Designing a minibinder against an Acinetobacter winged helix protein

The target is a winged helix domain-containing protein from the Acinetobacter calcoaceticus/baumannii complex: LREFSILFARIITSYQVEIEVEDLNAILSEGYELLLEPASRLLYTEQNGILKFWGNGEELPIVESFATQLKSIADGKSIPFNSELNNTDILENIVQLLNNSILMLLPPAE

The starting design is a minibinder of 63 residues: SLSALLSAEALAELLAEQARKYRDVLRRHAGREDSPEFRRDLIRFRIDFRAAFYELRRRLRRQ

The site offers nonpolar surface around target Phe8, acidic residues including Glu20, Asp23, Glu30 and Glu37, and a hydrophobic patch of Leu35, Pro38, Met104 and Leu106. The binder begins with its first helix against Phe8 and its second across the acids and the patch. Every structure and binding effect described here is predicted by computation, not measured.

Mutations are always in the binder. Each variant is made from, and compared with, the current lead, meaning the best design so far.

1. Could you tell me whether the Ala19Phe, Arg44Thr variant is expected to lose or gain affinity relative to the start? Prediction: It gains affinity. Ala19 touches only target Phe8, whereas the larger ring reaches Phe4, Phe8 and Ile11. Thr44 gives up a salt bridge to target Glu30, and the binder shifts, bringing its Tyr22 against target Leu7 and Arg10. Added nonpolar burial plausibly outweighs the lost bridge, though the two mutations are not separated. Both carry forward into the current lead.

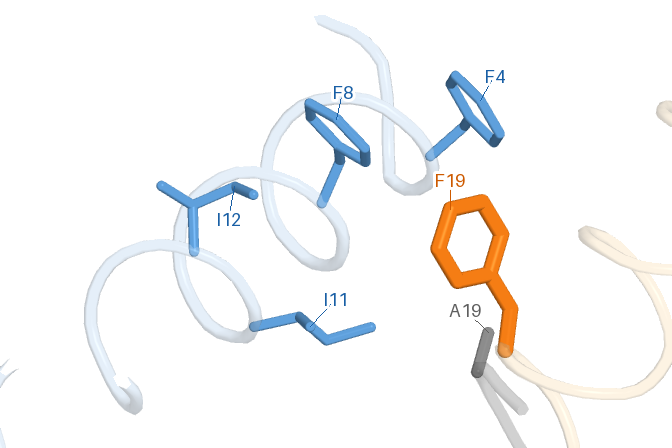
Ala19Phe, with the old side chain gray, the new one orange, and target Phe4, Phe8, Ile11 and Ile12 blue. Dashes in these pictures mark polar contacts in a single prediction; the text goes by what most predictions agree on, which may be fewer bonds.

2. Would Glu33Tyr with Phe49Met be expected to mature affinity? Prediction: No, it erodes affinity severely. In the current lead, loop residue Glu33 pairs with target Arg10, and Phe49 rests on target Ile11. The mutations remove a charge and exchange a rigid ring for a flexible chain. No reliable bound arrangement emerges, so either could be responsible.

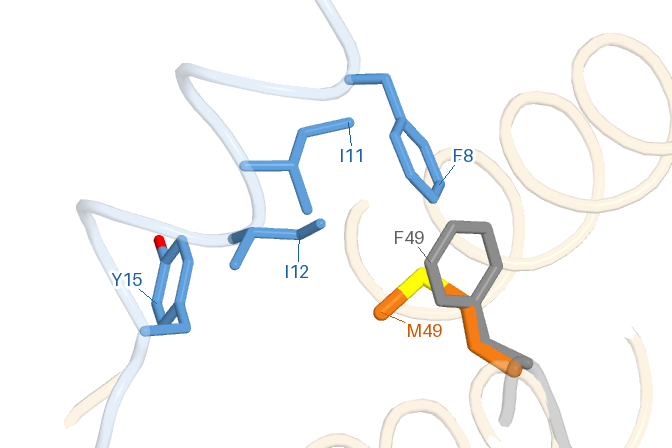
Phe49Met beside target Phe8, Ile11, Ile12 and Tyr15.

3. What consequence do you predict for target engagement from Arg39Glu with Tyr54Phe? Prediction: Probably far weaker engagement. Arg39 forms salt bridges with target Glu20 and Asp23, which a glutamate would presumably repel. Tyr54 covers the target's hydrophobic patch, and phenylalanine keeps its ring but lacks its hydroxyl. The variant cannot be placed with confidence, and charge reversal is the likelier, though unproven, cause.

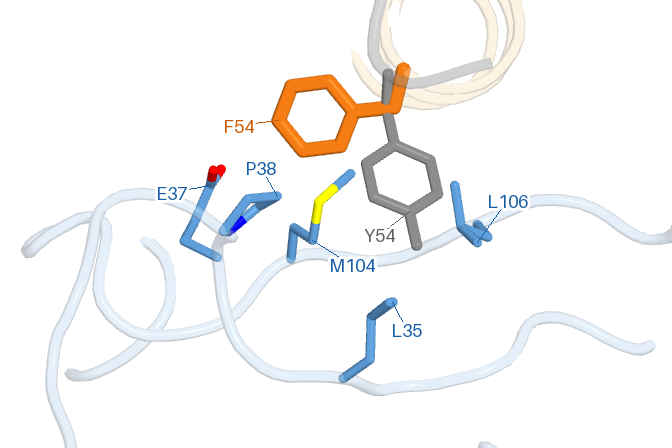
Tyr54Phe laid onto the earlier pose, near target Leu35, Pro38, Met104 and Leu106.

4. Is Phe19Arg with Ile43Asn harmful or helpful to the modelled complex? Prediction: Very harmful. Phe19 lies among target Phe4, Phe8 and Ile11, while Ile43 meets target Ile19 and Asp23. No dependable pose results, perhaps because charged and polar groups are costly to bury where hydrocarbon used to sit.

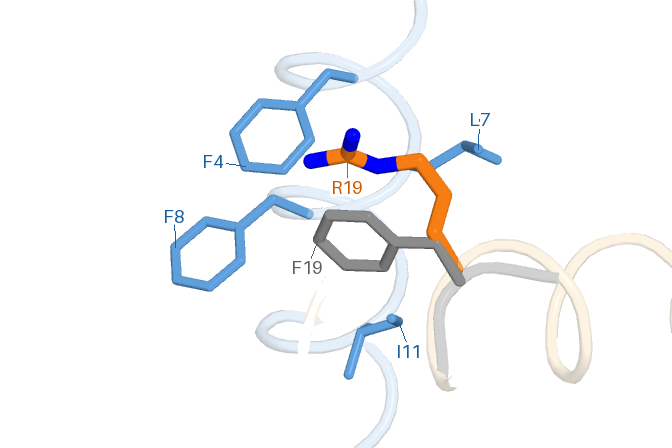
Phe19Arg laid onto the earlier pose, near target Phe4, Leu7, Phe8 and Ile11.

5. Does the Arg46Lys, Arg50Gln variant lose or gain predicted affinity? Prediction: It loses affinity. Arg46 hydrogen-bonds to the target backbone at Ser14 and Val17, and lysine does so at Tyr15 and Val17. Gln50 stays against target Met104 and adds a backbone hydrogen bond with Tyr15, but forfeits the salt bridge to Glu37. Binder Phe19 also leaves target Phe4 and Ile11, so both charge pairing and packing may contribute.

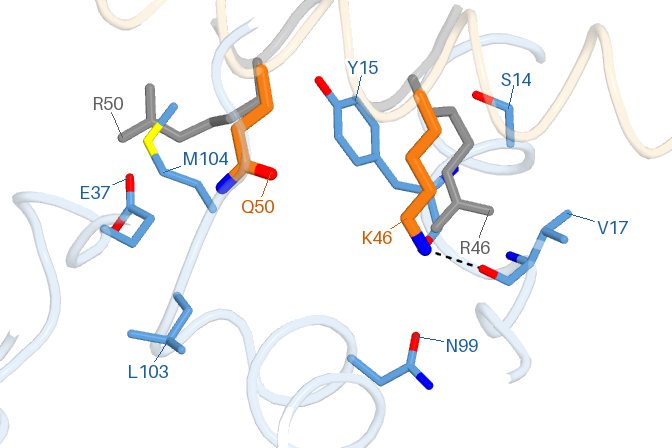
Arg46Lys and Arg50Gln with target Ser14, Tyr15, Val17, Glu37 and Met104.

6. Would you expect Arg39Val with Phe49Met to be affinity-maturing? Prediction: No, affinity falls steeply. Valine can reproduce neither Arg39's salt bridges nor its hydrogen bond to the backbone of target Glu18, and methionine replaces the ring against target Ile11. The binder's placement becomes uncertain. Both variants containing Phe49Met fare badly, but each also removes a charged contact.

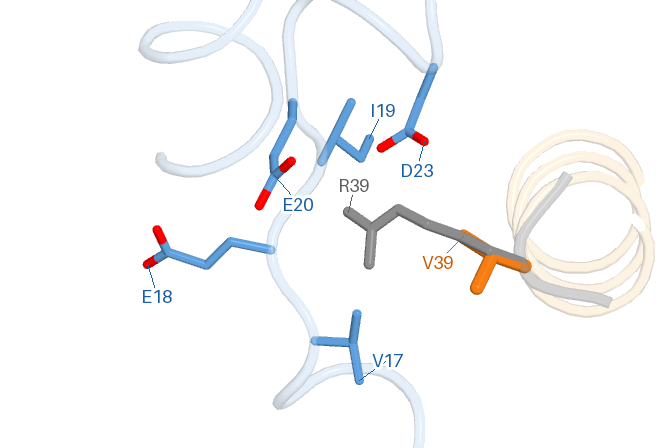
Arg39Val laid onto the earlier pose, near target Glu18, Glu20 and Asp23.

7. How should Arg23Asp with Ala51Val affect computed target engagement? Prediction: Probably much weaker engagement. Asp23 loses the arginine's salt bridge to target Glu3. Val51 touches target Leu106 and Pro107 just as alanine does, but the binder moves, and its Tyr22 and Leu26 part from target Arg10. Charge repulsion or the bulkier, branched valine could drive that shift.

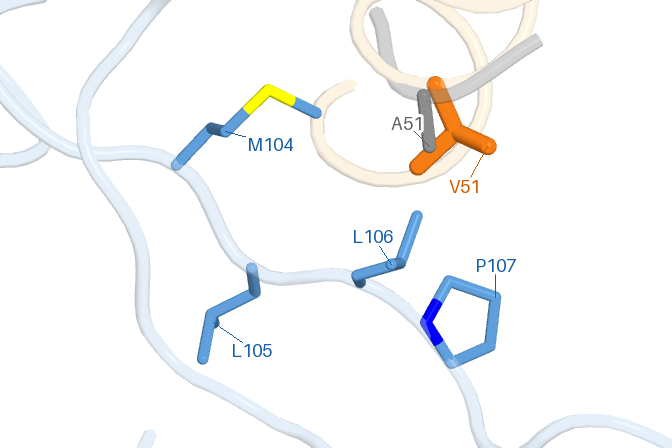
Ala51Val beside target Met104, Leu105, Leu106 and Pro107.

8. Does Leu42Asn with Arg46Thr harm or help the predicted complex? Prediction: It harms it. Asn42 trades packing on target Ser14 for a hydrogen bond. Thr46 also bonds to that serine, but lacks arginine's link to the target backbone at Val17. Binder Arg50 meanwhile loses target Glu37 and Met104. The short polar side chains apparently fail to repay these losses.

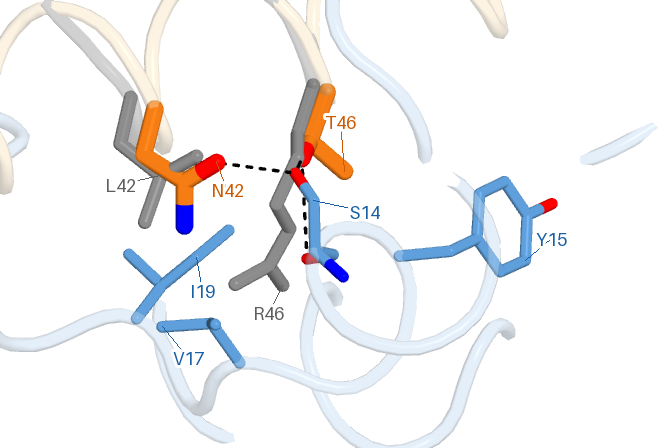
Leu42Asn and Arg46Thr with target Ser14, Tyr15, Val17 and Ile19.

9. Can you tell me whether Glu33Ile with Asp48Thr loses or gains modelled affinity? Prediction: It loses a great deal. Isoleucine cannot keep Glu33's salt bridge to target Arg10, and threonine replaces an aspartate hydrogen-bonded to target Tyr32. Without a trustworthy structure for the variant, the contacts cannot say which change matters more.

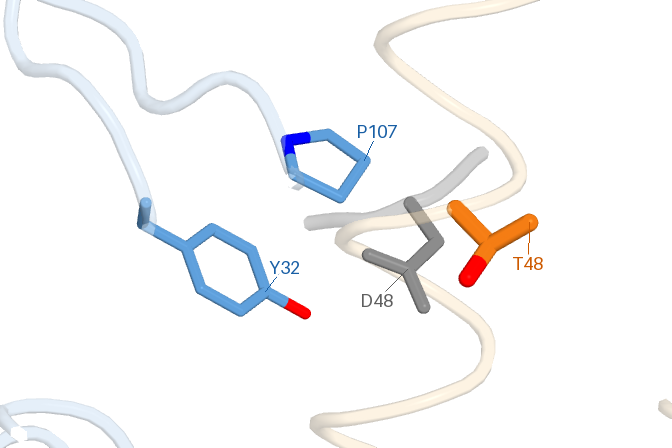
Asp48Thr laid onto the earlier pose, near target Tyr32 and Pro107.

10. Would Tyr22Leu be predicted to mature affinity? Prediction: Yes, it matures affinity. Tyrosine lies against target Leu7, Arg10 and Ile11, whereas leucine settles among Ile11, Ile12 and Tyr15. The binder repositions, adding contacts from its Leu15, Ala16 and Leu26 to target Ser5, Phe8 and Tyr15, respectively, while its Arg23 releases target Glu3. The smaller aliphatic side chain seems to seat the first helix better on this nonpolar surface. As a lone mutation, Tyr22Leu earns the credit and joins the current lead.

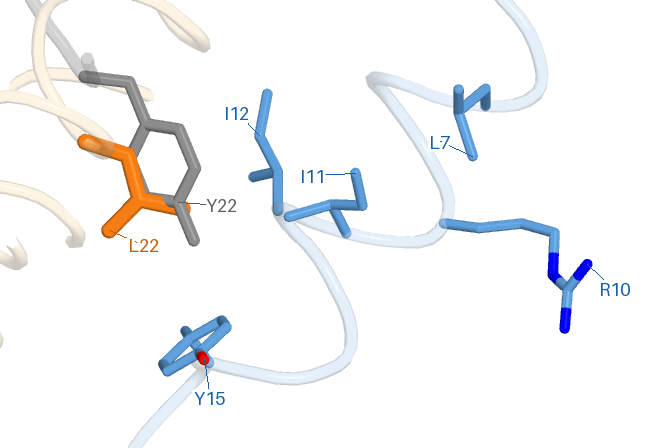
Tyr22Leu among target Leu7, Arg10, Ile11, Ile12 and Tyr15.

11. What do you predict Leu42Val with Arg57Ala does to engagement? Prediction: Probably far weaker engagement. Leu42 now rests on target Val17, but the shorter valine only grazes Tyr15. Ala57 gives up a marginal contact with target Ala39, and binder Leu22 loses target Ile12 and Tyr15. Valine's shorter reach and lower helix preference offer a possible explanation.

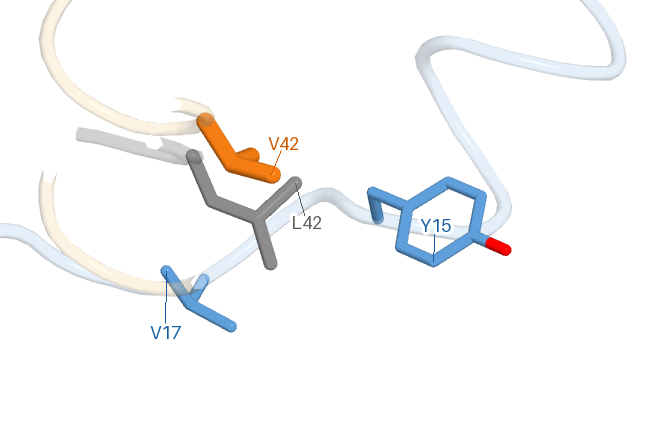
Leu42Val beside target Tyr15 and Val17.

12. Is Leu15Val with Arg50Trp harmful or helpful to the computed complex? Prediction: Very harmful. Val15 keeps leucine's contacts with target Ser5 and Ala9 and adds Phe8. Trp50 loses the salt bridge to target Glu37 and merely brushes Gln16 and Met104. That looks the costlier exchange, since a large ring offers little unless it finds a surface to cover.

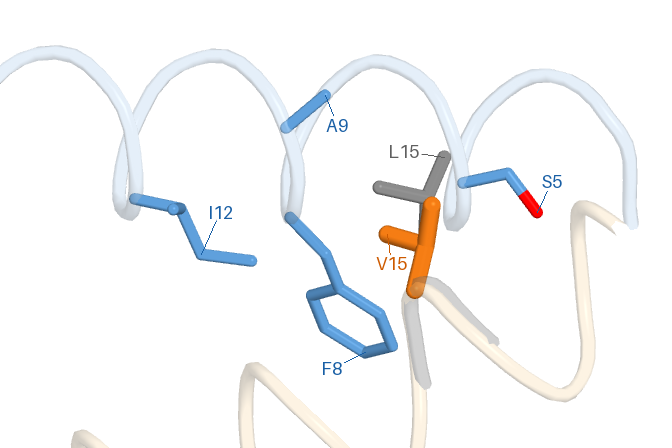
Leu15Val beside target Ser5, Phe8, Ala9 and Ile12.

13. Should we expect the Arg32Leu, Tyr54Ile variant to lose or gain affinity? Prediction: It loses affinity heavily. Arg32, in the binder's loop, has no lasting target contact, whereas Tyr54 spans target Leu35, Pro38, Met104 and Leu106. No convincing pose is found. Losing the ring is the natural suspect, although an effect on the loop remains possible.

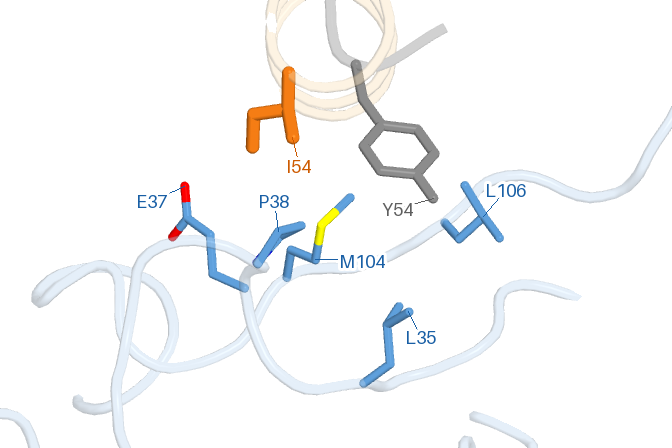
Tyr54Ile with target Leu35, Pro38, Met104 and Leu106.

14. Is Thr44Arg with Asp48Arg expected to be an affinity-maturing change? Prediction: Yes, affinity improves. Thr44 has no steady partner, and restoring arginine recovers the salt bridge to target Glu30. Arg48 exchanges aspartate's hydrogen bond to target Tyr32 for packing against Pro107, and binder Arg57 gains target Pro38. More positive charge plausibly suits this acidic target, though neither mutation is tested alone. Both enter the current lead.

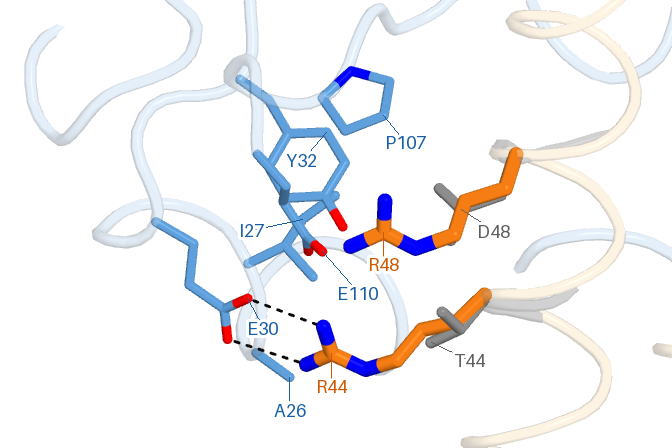
Thr44Arg and Asp48Arg with target Glu30, Tyr32, Pro107 and Glu110.

15. What follows for predicted engagement from Leu15Met with Ala51Leu? Prediction: Probably much weaker engagement. Met15 keeps target Ala9 and swaps Ser5 for Phe8. Leu51 adds target Leu106 to alanine's contact with Pro107, but binder Tyr54 loses Leu35 and Leu106. Extra bulk at position 51 may disturb the seating of the helix, which would also fit the valine variant.

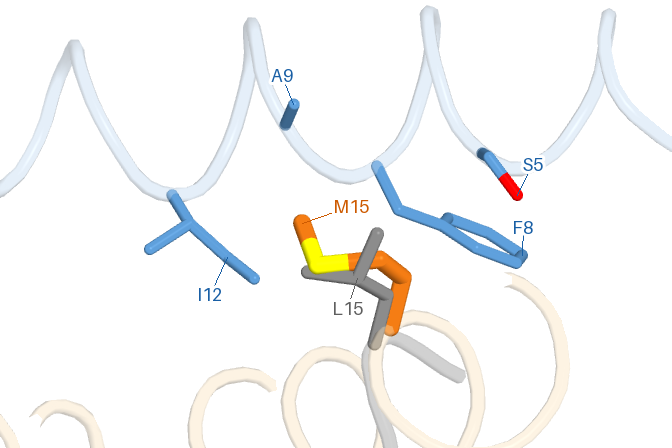
Leu15Met beside target Ser5, Phe8, Ala9 and Ile12.

16. Is Ser7Ala with Tyr54Ile harmful or helpful to the modelled complex? Prediction: Very harmful. Binder position 7 makes no stable target contact with either side chain. Ile54 retains only target Pro38 from the patch that tyrosine covers, and binder Leu42 loses target Val17. Since Tyr54Ile fares badly with two different noncontacting companions, a broad ring here appears important.

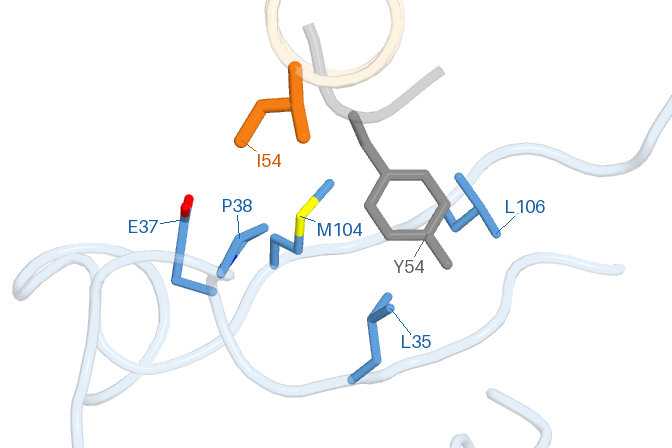
Tyr54Ile near target Leu35, Glu37, Pro38, Met104 and Leu106.

17. Would you tell me whether Arg39Lys with Arg57Ser loses or gains computed affinity? Prediction: It loses affinity by a wide margin. Lysine preserves the salt bridges to target Glu20 and Asp23 and touches Val17, but lacks the backbone hydrogen bond to Glu18. Ser57 loses target Pro38, and binder Leu15 and Ala16 shed contacts. Charge alone may be insufficient at position 39, though position 57 could share the blame.

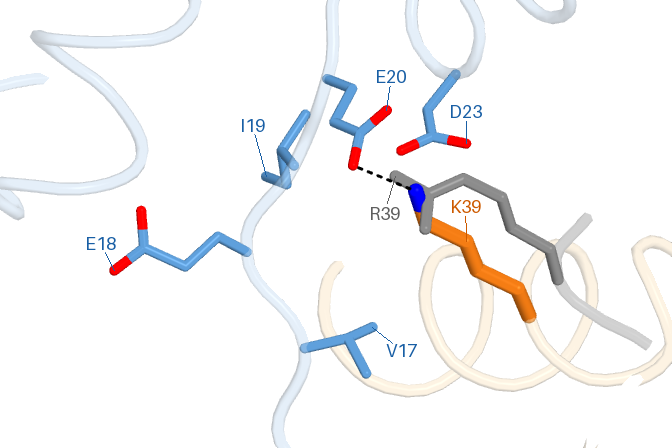
Arg39Lys with target Val17, Glu18, Glu20 and Asp23.

18. Would Arg48Lys with Glu55Gln mature predicted affinity? Prediction: No, it erodes affinity sharply. Where Arg48 rests on target Pro107, lysine only skims that residue and Tyr32. Gln55 meets target Leu106 more fully than glutamate does, yet binder Leu15 and Ala16 lose their contacts on the other helix. These modest local changes do not readily explain so large a drop.

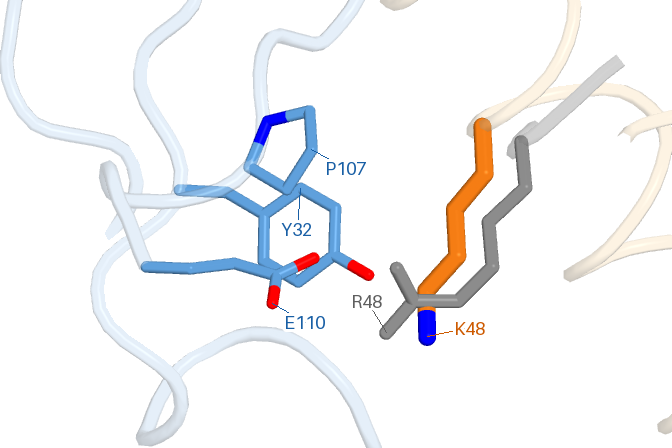
Arg48Lys beside target Tyr32, Pro107 and Glu110.

19. What effect on engagement do you predict for Leu22Glu with Ile47Met? Prediction: Probably far weaker engagement. Leu22 nestles among target Ile11, Ile12 and Tyr15, and Ile47 lies against target Tyr32 and Leu105. The variant has no well-defined placement. Burying a carboxylate in nonpolar surroundings is likely expensive, and the more flexible methionine may add to the cost.

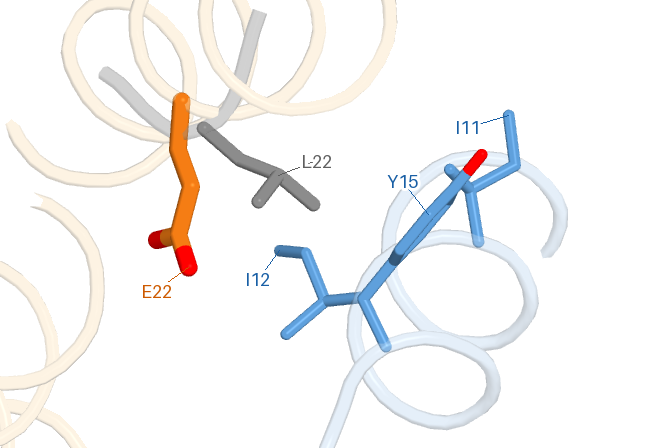
Leu22Glu laid onto the earlier pose, near target Ile11, Ile12 and Tyr15.

The best design overall is variant 14, which has a confidently modelled interface and is predicted to be far better than the start. It carries Ala19Phe, Tyr22Leu and Asp48Arg, with the original Arg44 restored: SLSALLSAEALAELLAEQFRKLRDVLRRHAGREDSPEFRRDLIRFRIRFRAAFYELRRRLRRQ

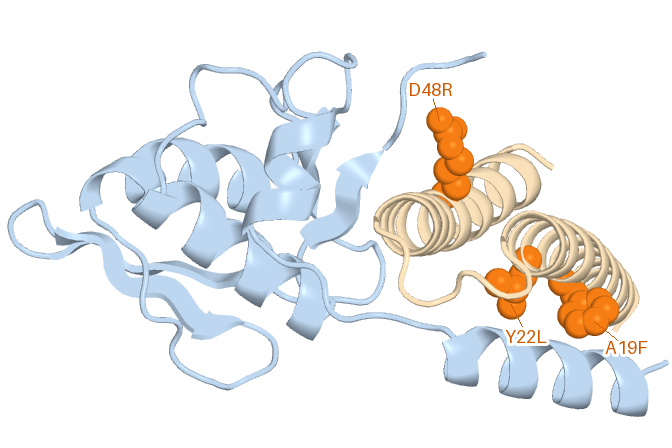
The final complex, with the target pale blue, the binder pale orange, and side chains that differ from the start as orange spheres.

What, then, does this target want? On the binder's first helix, the predictions favor nonpolar side chains that fit: Phe19 against target Phe8 and Ile11, and Leu22 against target Ile11, Ile12 and Tyr15. Only Leu22 is tested alone, so the other preferences are inferred from paired mutations.

On the second helix, they favor arginines at 39, 44 and 50 facing the target's acids, at 46 reaching its backbone, and at 48 lying against its Pro107. Binder Leu42, Ile43 and Ile47 supply nonpolar packing between them, while Tyr54 covers the hydrophobic patch with a small Ala51 one turn away.

The predictions argue against putting charge at binder positions 19 or 22, enlarging Ala51, shortening Leu42 or removing Tyr54's ring. They also counsel caution with seemingly conservative swaps, since every variant that replaces an interface arginine with lysine is predicted to bind less well.